Side-chain changes in a minibinder against a histidine phosphatase

The binder covers a mixed surface on a histidine phosphatase family protein from Actinomycetota, with a cluster of arginines, an aromatic patch and a loop that offers both valine side chains and exposed backbone. All structures and binding effects described here come from computation, not measurement.

Target sequence: MTTILLTRHGETDWNLQRRVQGHVDRPLNDRGREQARALAEELRDEHFDAVYSSDLARAQETAAIVARHRGLDVSTLPALREKNFGSWEGLTDAEVLSRYPAARSGPWGDGESTEEVADRVMGAILEISERHPDARVLVVTHGGPIRAVLSRAHVNGGGNASARVVVDNCAVNIVEIRDAVLRVPQVDLPPSP

Starting minibinder, 89 residues: SVLSEEQVRELKRALSSSPHFKYYEPIIEAAASGDFGADDLVLLLEFLVELHEKGDEEGIIYLLKRFIEHDDFVAPAKEVVRPLYEAMR

Predicted complex (target, then binder):
Amino acid sequence: MTTILLTRHGETDWNLQRRVQGHVDRPLNDRGREQARALAEELRDEHFDAVYSSDLARAQETAAIVARHRGLDVSTLPALREKNFGSWEGLTDAEVLSRYPAARSGPWGDGESTEEVADRVMGAILEISERHPDARVLVVTHGGPIRAVLSRAHVNGGGNASARVVVDNCAVNIVEIRDAVLRVPQVDLPPSP
Amino acid sequence: SVLSEEQVRELKRALSSSPHFKYYEPIIEAAASGDFGADDLVLLLEFLVELHEKGDEEGIIYLLKRFIEHDDFVAPAKEVVRPLYEAMR
């Protein structure tokens, strides 16, 4: 069984500004670094056998801060990237709605499909589990990938419903993988604000 | 499609007892569209059904508020959800 601490990166200025990021390589802001340091402190007594992140700076930096002083390198996987939002990247909510006022008249963007994201992310998660049997692994990724994984996992018990849909910066979701089956245990997830 | 026709029917049946069912229908239809906001709506609907079956209206209002206010969801999905939130709050 592989236990994955599936974690969203810390805050960026585009999170604060409500701009679509996707593959645009935005760094953590000062608050995002504070969030990552707080997460590192919260997890200081947790053992990890490996640390992975997407290759986007915001995810790598979050992973590096948490992995500091653990003697572990951060392994990057492009398959853990946020959804490619294509021409929406950099746009605010208002700018997106100006271009796509009919929310249901077709694809809402020109990047990756939801299915394409899910396929590559699930592939990466399963590959990590095969490489690290009976291990605890930190994986720092993005909101879309986390939701894709959680929507495909078996739920073993109750949890706060908002914690599964709404993924806050530096929130941790525990996923267990046994024989390629994903489960979300009854967990010590951070409470929703 | 992210949802099959059977899954759409099951969601409609599960939520049909809600006095706000007319506001759930557009959300179900958007989730069935297969666009890249759809799986967020599918996940949202799964928890809305659970909360509805428990009679937890405050939980529903809170979850809808969190969804609409969060930076990580696309604006078209938030706009489909907003009428339900406004009707219930």

Each candidate is built on and compared with the baseline, the best design so far.

The first candidate combines A30D and R66Y. Binder A30, in helix 2, has no steady target contact, while R66, in helix 4, rests against target V166 and forms a salt bridge with D168. The pair scores far below the baseline, with no reliable bound structure. Losing the salt bridge may contribute, but so may the new charge in helix 2.

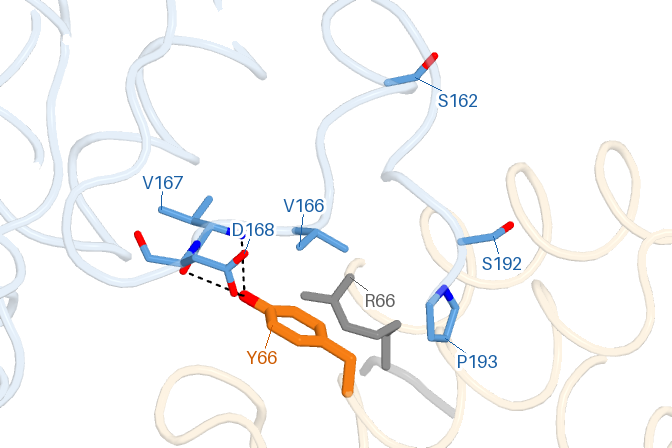
R66Y near target V166 and D168, with the old side chain in gray, the new one in orange and target residues in blue. Dashes in these pictures mark polar contacts in a single prediction; only those that persist from model to model count as bonds in the text.

Next come S33Y, at a helix 2 position with no lasting contact, and D40R, which replaces a helix 3 aspartate paired with target R147. Predicted affinity is much lower, and the binder's placement becomes uncertain. An arginine facing R147 would be expected to repel it, although the tyrosine's effect cannot be separated out.

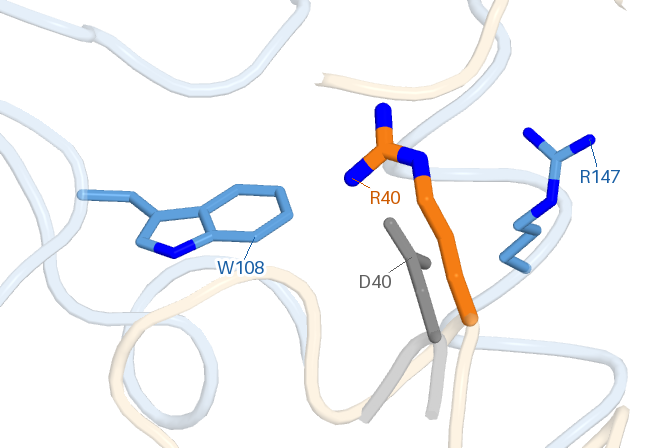
D40R with target W108 and R147.

D72Q alters a binder loop residue that forms salt bridges with target R8 and R147 and lies near the like-charged E82. This change alone is predicted to destabilize the complex greatly. No dependable binding mode emerges. Glutamine is polar but neutral, so the likely lesson is that these arginines need a negative partner.

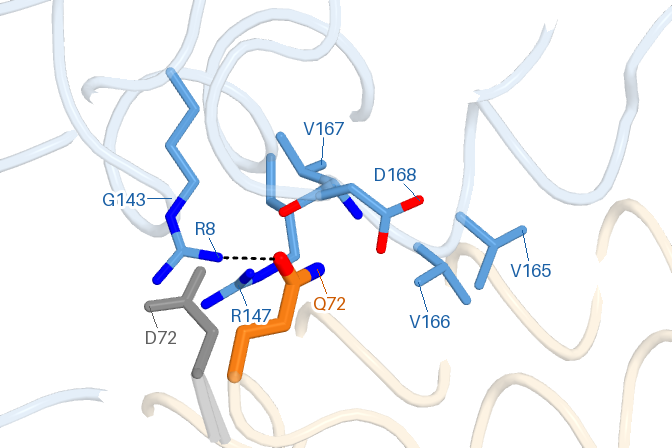
D72Q with target R8, R147 and nearby residues.

In binder helix 3, L43Q replaces a leucine lying against target R147, S151 and V165. It is predicted to be harmless but no better, and the baseline stays. The glutamine hydrogen-bonds to the backbone of R147, while binder L44 loses touch with V165. The polar gain plausibly offsets the lost packing.

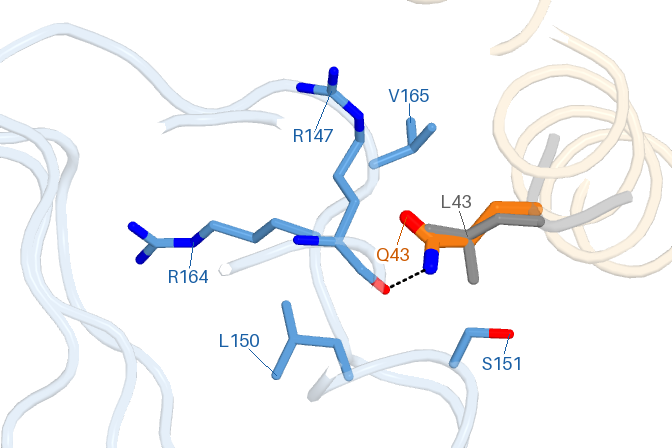
L43Q among target R147, L150, S151, R164 and V165.

One helical turn along, F47Q replaces a phenylalanine that touches target A161, R164 and V165. The candidate ranks far better and becomes the baseline. Q47 still meets R164 and now hydrogen-bonds to the backbone of V165. An amide probably suits this loop because it can satisfy exposed backbone groups, which a phenyl ring can only cover.

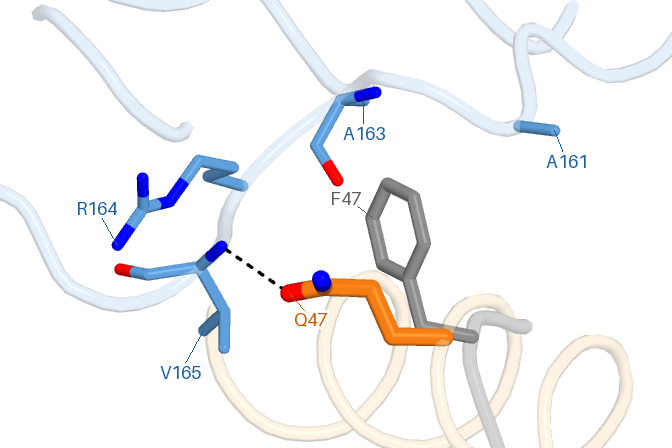
F47Q beside target A161, A163, R164 and V165.

L44Y, V74F and E79Y each introduce an aromatic ring. Binder L44, in helix 3, touches target V165; loop residue V74 meets F85 and W88; and E79, in helix 5, meets L97. Together the changes are predicted to be very harmful. The complex cannot be modelled with confidence, so crowding by the larger side chains is only a guess.

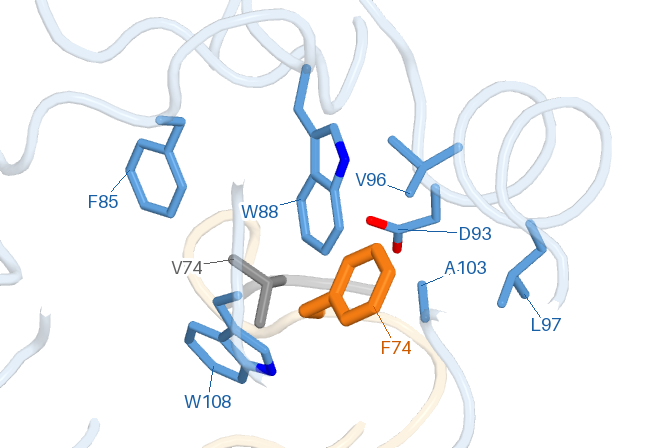
V74F with target residues including F85, W88 and W108.

The next candidate changes binder loops with F36S, H70Q and F73I. F36 lies against target K83, F85, W88 and W108, H70 touches V166 and hydrogen-bonds to D168, and F73 contacts R147, V165 and V166. It scores above the baseline, and all three changes are kept. S36 hydrogen-bonds to K83, T114 and the backbone of W108. Q70 adds hydrogen bonds to R147 and the backbone of V167, while I73 touches only R147. Trading bulk for polar contacts may help, but no single change can take the credit.

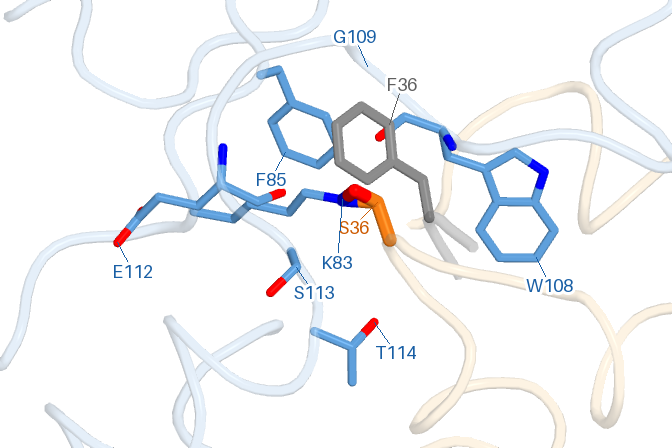
F36S near target K83, F85, W108 and T114.

D39Y, F67R and P76Y span binder helices 3, 4 and 5. D39 touches target A148, hydrogen-bonds to S151 and pairs with R152. F67 rests on target V165, and P76 nestles among W88, V96, L97, A103 and W108. This candidate ranks far worse and yields no trustworthy complex. Possible causes include a charge at a nonpolar contact and a large ring in the proline's niche.

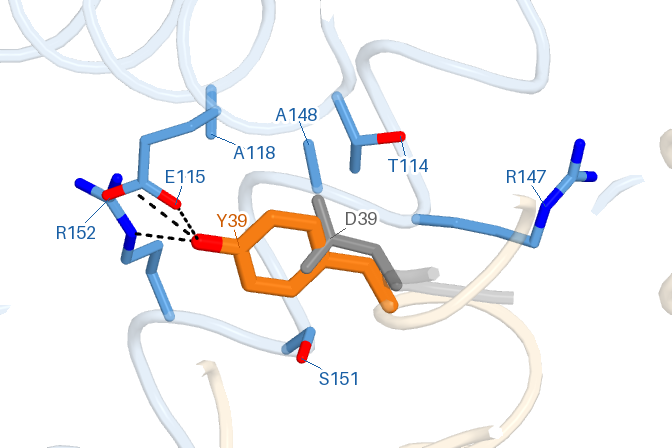
D39Y with target A148, S151, R152 and their neighbors.

Another set is D35S, A38S and Q70A. Binder loop residue D35 contacts target P107, S113 and T114, A38 in helix 3 grazes W108 and T114, and Q70 hydrogen-bonds to R147, V167 and D168. Predicted affinity is about the same, so the set is not adopted. S35 bonds to the backbone of target S105, S38 stays marginal and A70 has no steady partner. The bonds made by Q70 seem dispensable, unless gains elsewhere compensate.

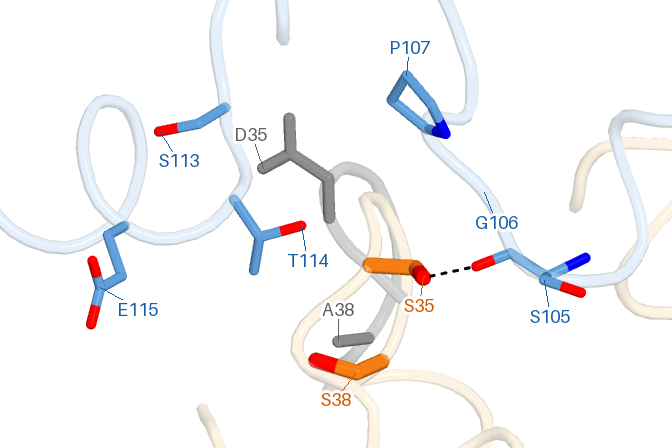
D35S and A38S near target S105, P107, S113 and T114.

D39Y and Q70A are now paired, removing the binder's salt bridge to target R152 and the glutamine's bonds around D168. The candidate scores level with the baseline, which stays. Y39 spreads over target T114, A118, A148 and S151 and hydrogen-bonds to R152, perhaps making up for the charge pair, while A70 only brushes R18. This tolerance suggests that F67R, P76Y or both drove the earlier drop.

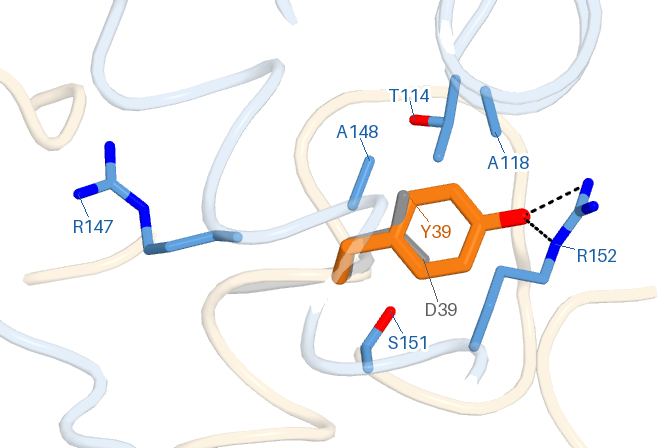
D39Y among target T114, A118, A148, S151 and R152.

Q70H restores the starting histidine in place of the binder glutamine that contacts target R147, V166, V167 and D168. The change is predicted to be neutral, and Q70 is retained. Histidine keeps those contacts apart from the one with R147. The earlier gain therefore probably owes more to F36S, F73I or both than to H70Q.

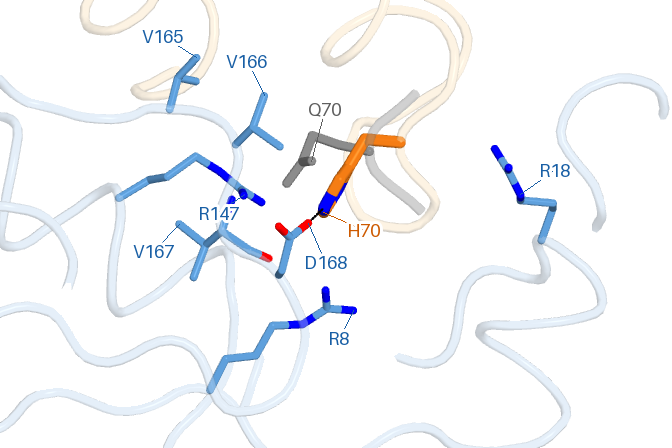
Q70H with target R147, V166, V167 and D168.

G37R, L43T and I73K come together. Binder loop residue G37 skims target W108 and T114, L43 sits among R147, L150, S151, R164 and V165, and I73 leans on R147. The set is predicted to destabilize the complex severely, leaving no well-defined arrangement. Added positive charge near the target's arginines is a plausible cause, as is reduced packing from the shorter threonine.

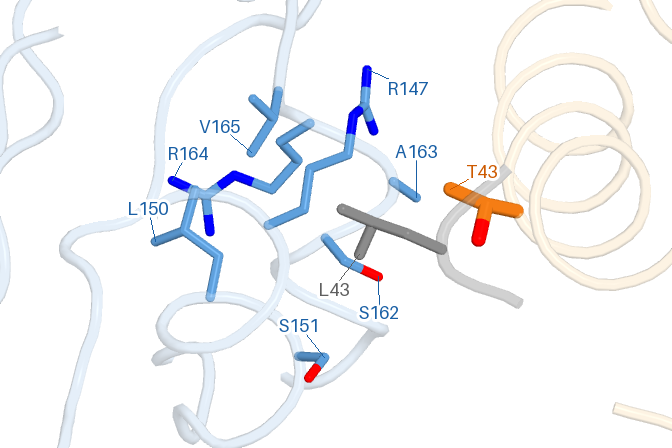
L43T near target R147, L150, S151, R164 and V165.

Q47W and L63W bring in tryptophans. Binder Q47 hydrogen-bonds to the backbone of target S162, R164 and V165, whereas L63, in helix 4, hardly reaches A163, V165 and V166. Predicted affinity is lower. W47 lies against target S162, A163 and L189, and W63 against V166 and P190. The new packing apparently fails to repay the lost backbone bonds, in keeping with F47Q, though L63W may share the cost.

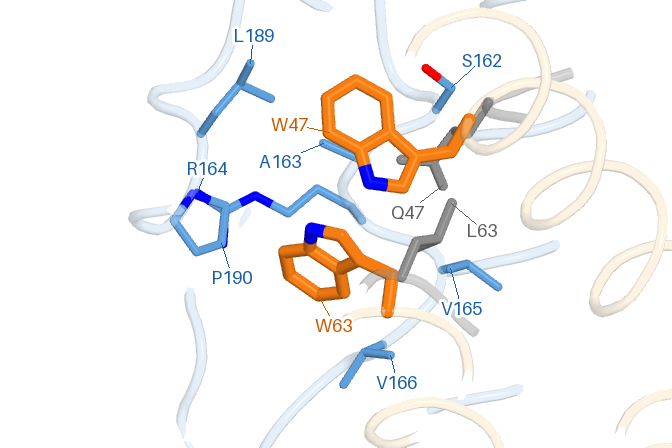
Q47W and L63W with target S162, A163, V166, L189 and P190.

L63G removes that same lightly engaged binder leucine, and D72K replaces the aspartate paired with target R8 and R147. The result scores far below the baseline, without a credible bound structure. Charge reversal is the likely problem, given D72Q, and glycine may also loosen helix 4.

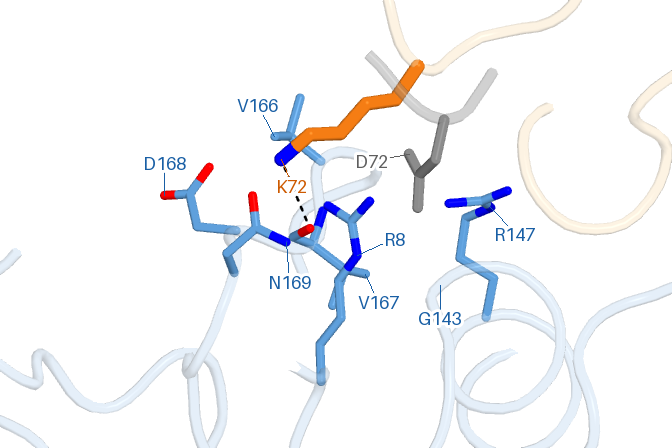
D72K near target R8, R147 and D168.

G37F and E46F place phenylalanines at the binder glycine that skims target W108 and T114 and at a helix 3 glutamate with no steady contact. The pair is predicted to be helpful and joins the baseline. F37 settles against target W108, and F46 against H154 and V155. Binder V2 also reaches target R152, and binder Q7 bonds to the backbone of V155. The rings probably bury surface that was little used, though their separate shares are unknown.

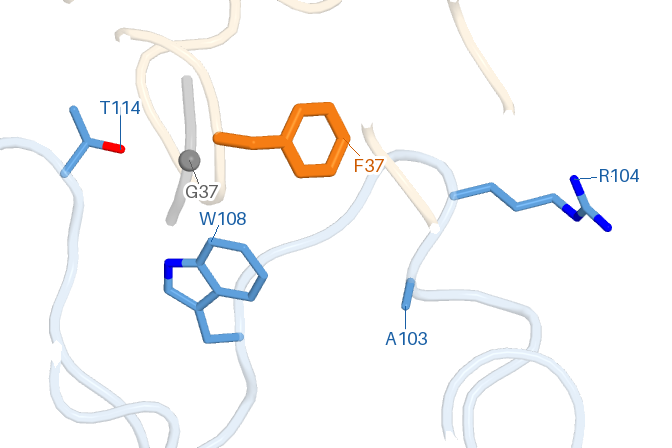
G37F with target A103, R104, W108 and T114.

Q7K replaces that helix 1 glutamine bonded to target V155, and K78Q replaces a helix 5 lysine that pairs with target D93 near the like-charged R18. The candidate ranks worse. K7 finds no steady partner, Q78 only grazes R18, and binder S36 and F37 lose their packing against W108. Either lost polar contact could account for the decline.

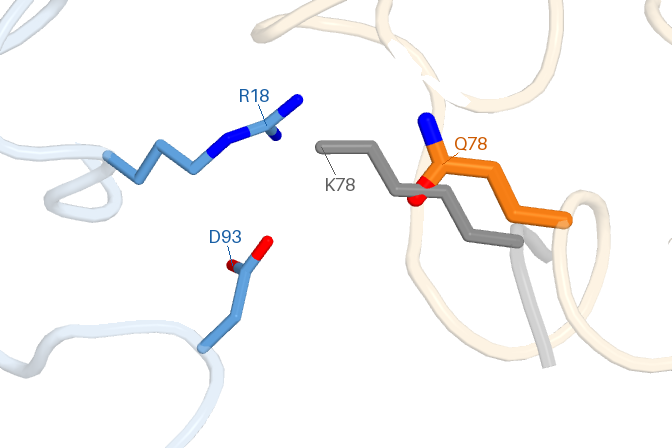
K78Q with target R18 and D93.

The best design overall carries F36S, G37F, E46F, F47Q, H70Q and F73I. It ranks far better than the start, and its interface is modelled with confidence.

Final sequence: SVLSEEQVRELKRALSSSPHFKYYEPIIEAAASGDSFADDLVLLLFQLVELHEKGDEEGIIYLLKRFIEQDDIVAPAKEVVRPLYEAMR

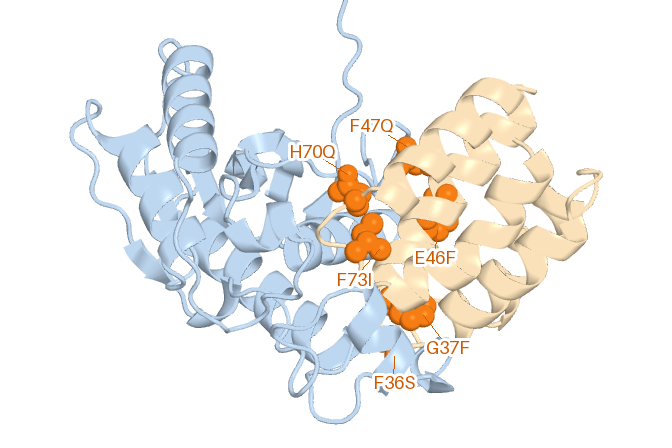
The final complex, with the target in pale blue, the binder in pale orange and side chains that differ from the start as orange spheres.

Against this target, the predictions most clearly favor a negative charge at binder position 72, facing target R8 and R147, and a glutamine at 47 that can bond to the backbone around target V165. Evidence from combined changes favors a small polar residue at binder position 36 together with isoleucine at 73, and aromatic rings at 37 and 46 to cover target W108, H154 and V155. Less directly, it supports keeping the salt bridges of binder D40, R66 and K78, the hydrogen bond of Q7, and the compact nonpolar V74 and P76 against the target's aromatic patch.

Binder positions 35, 38, 39 and 70 appear more forgiving, and 43 accepts leucine or glutamine. The predictions disfavor neutralizing D72, adding positive charge beside target R147, and putting a bulky ring at binder position 47, where the target offers backbone hydrogen bonds.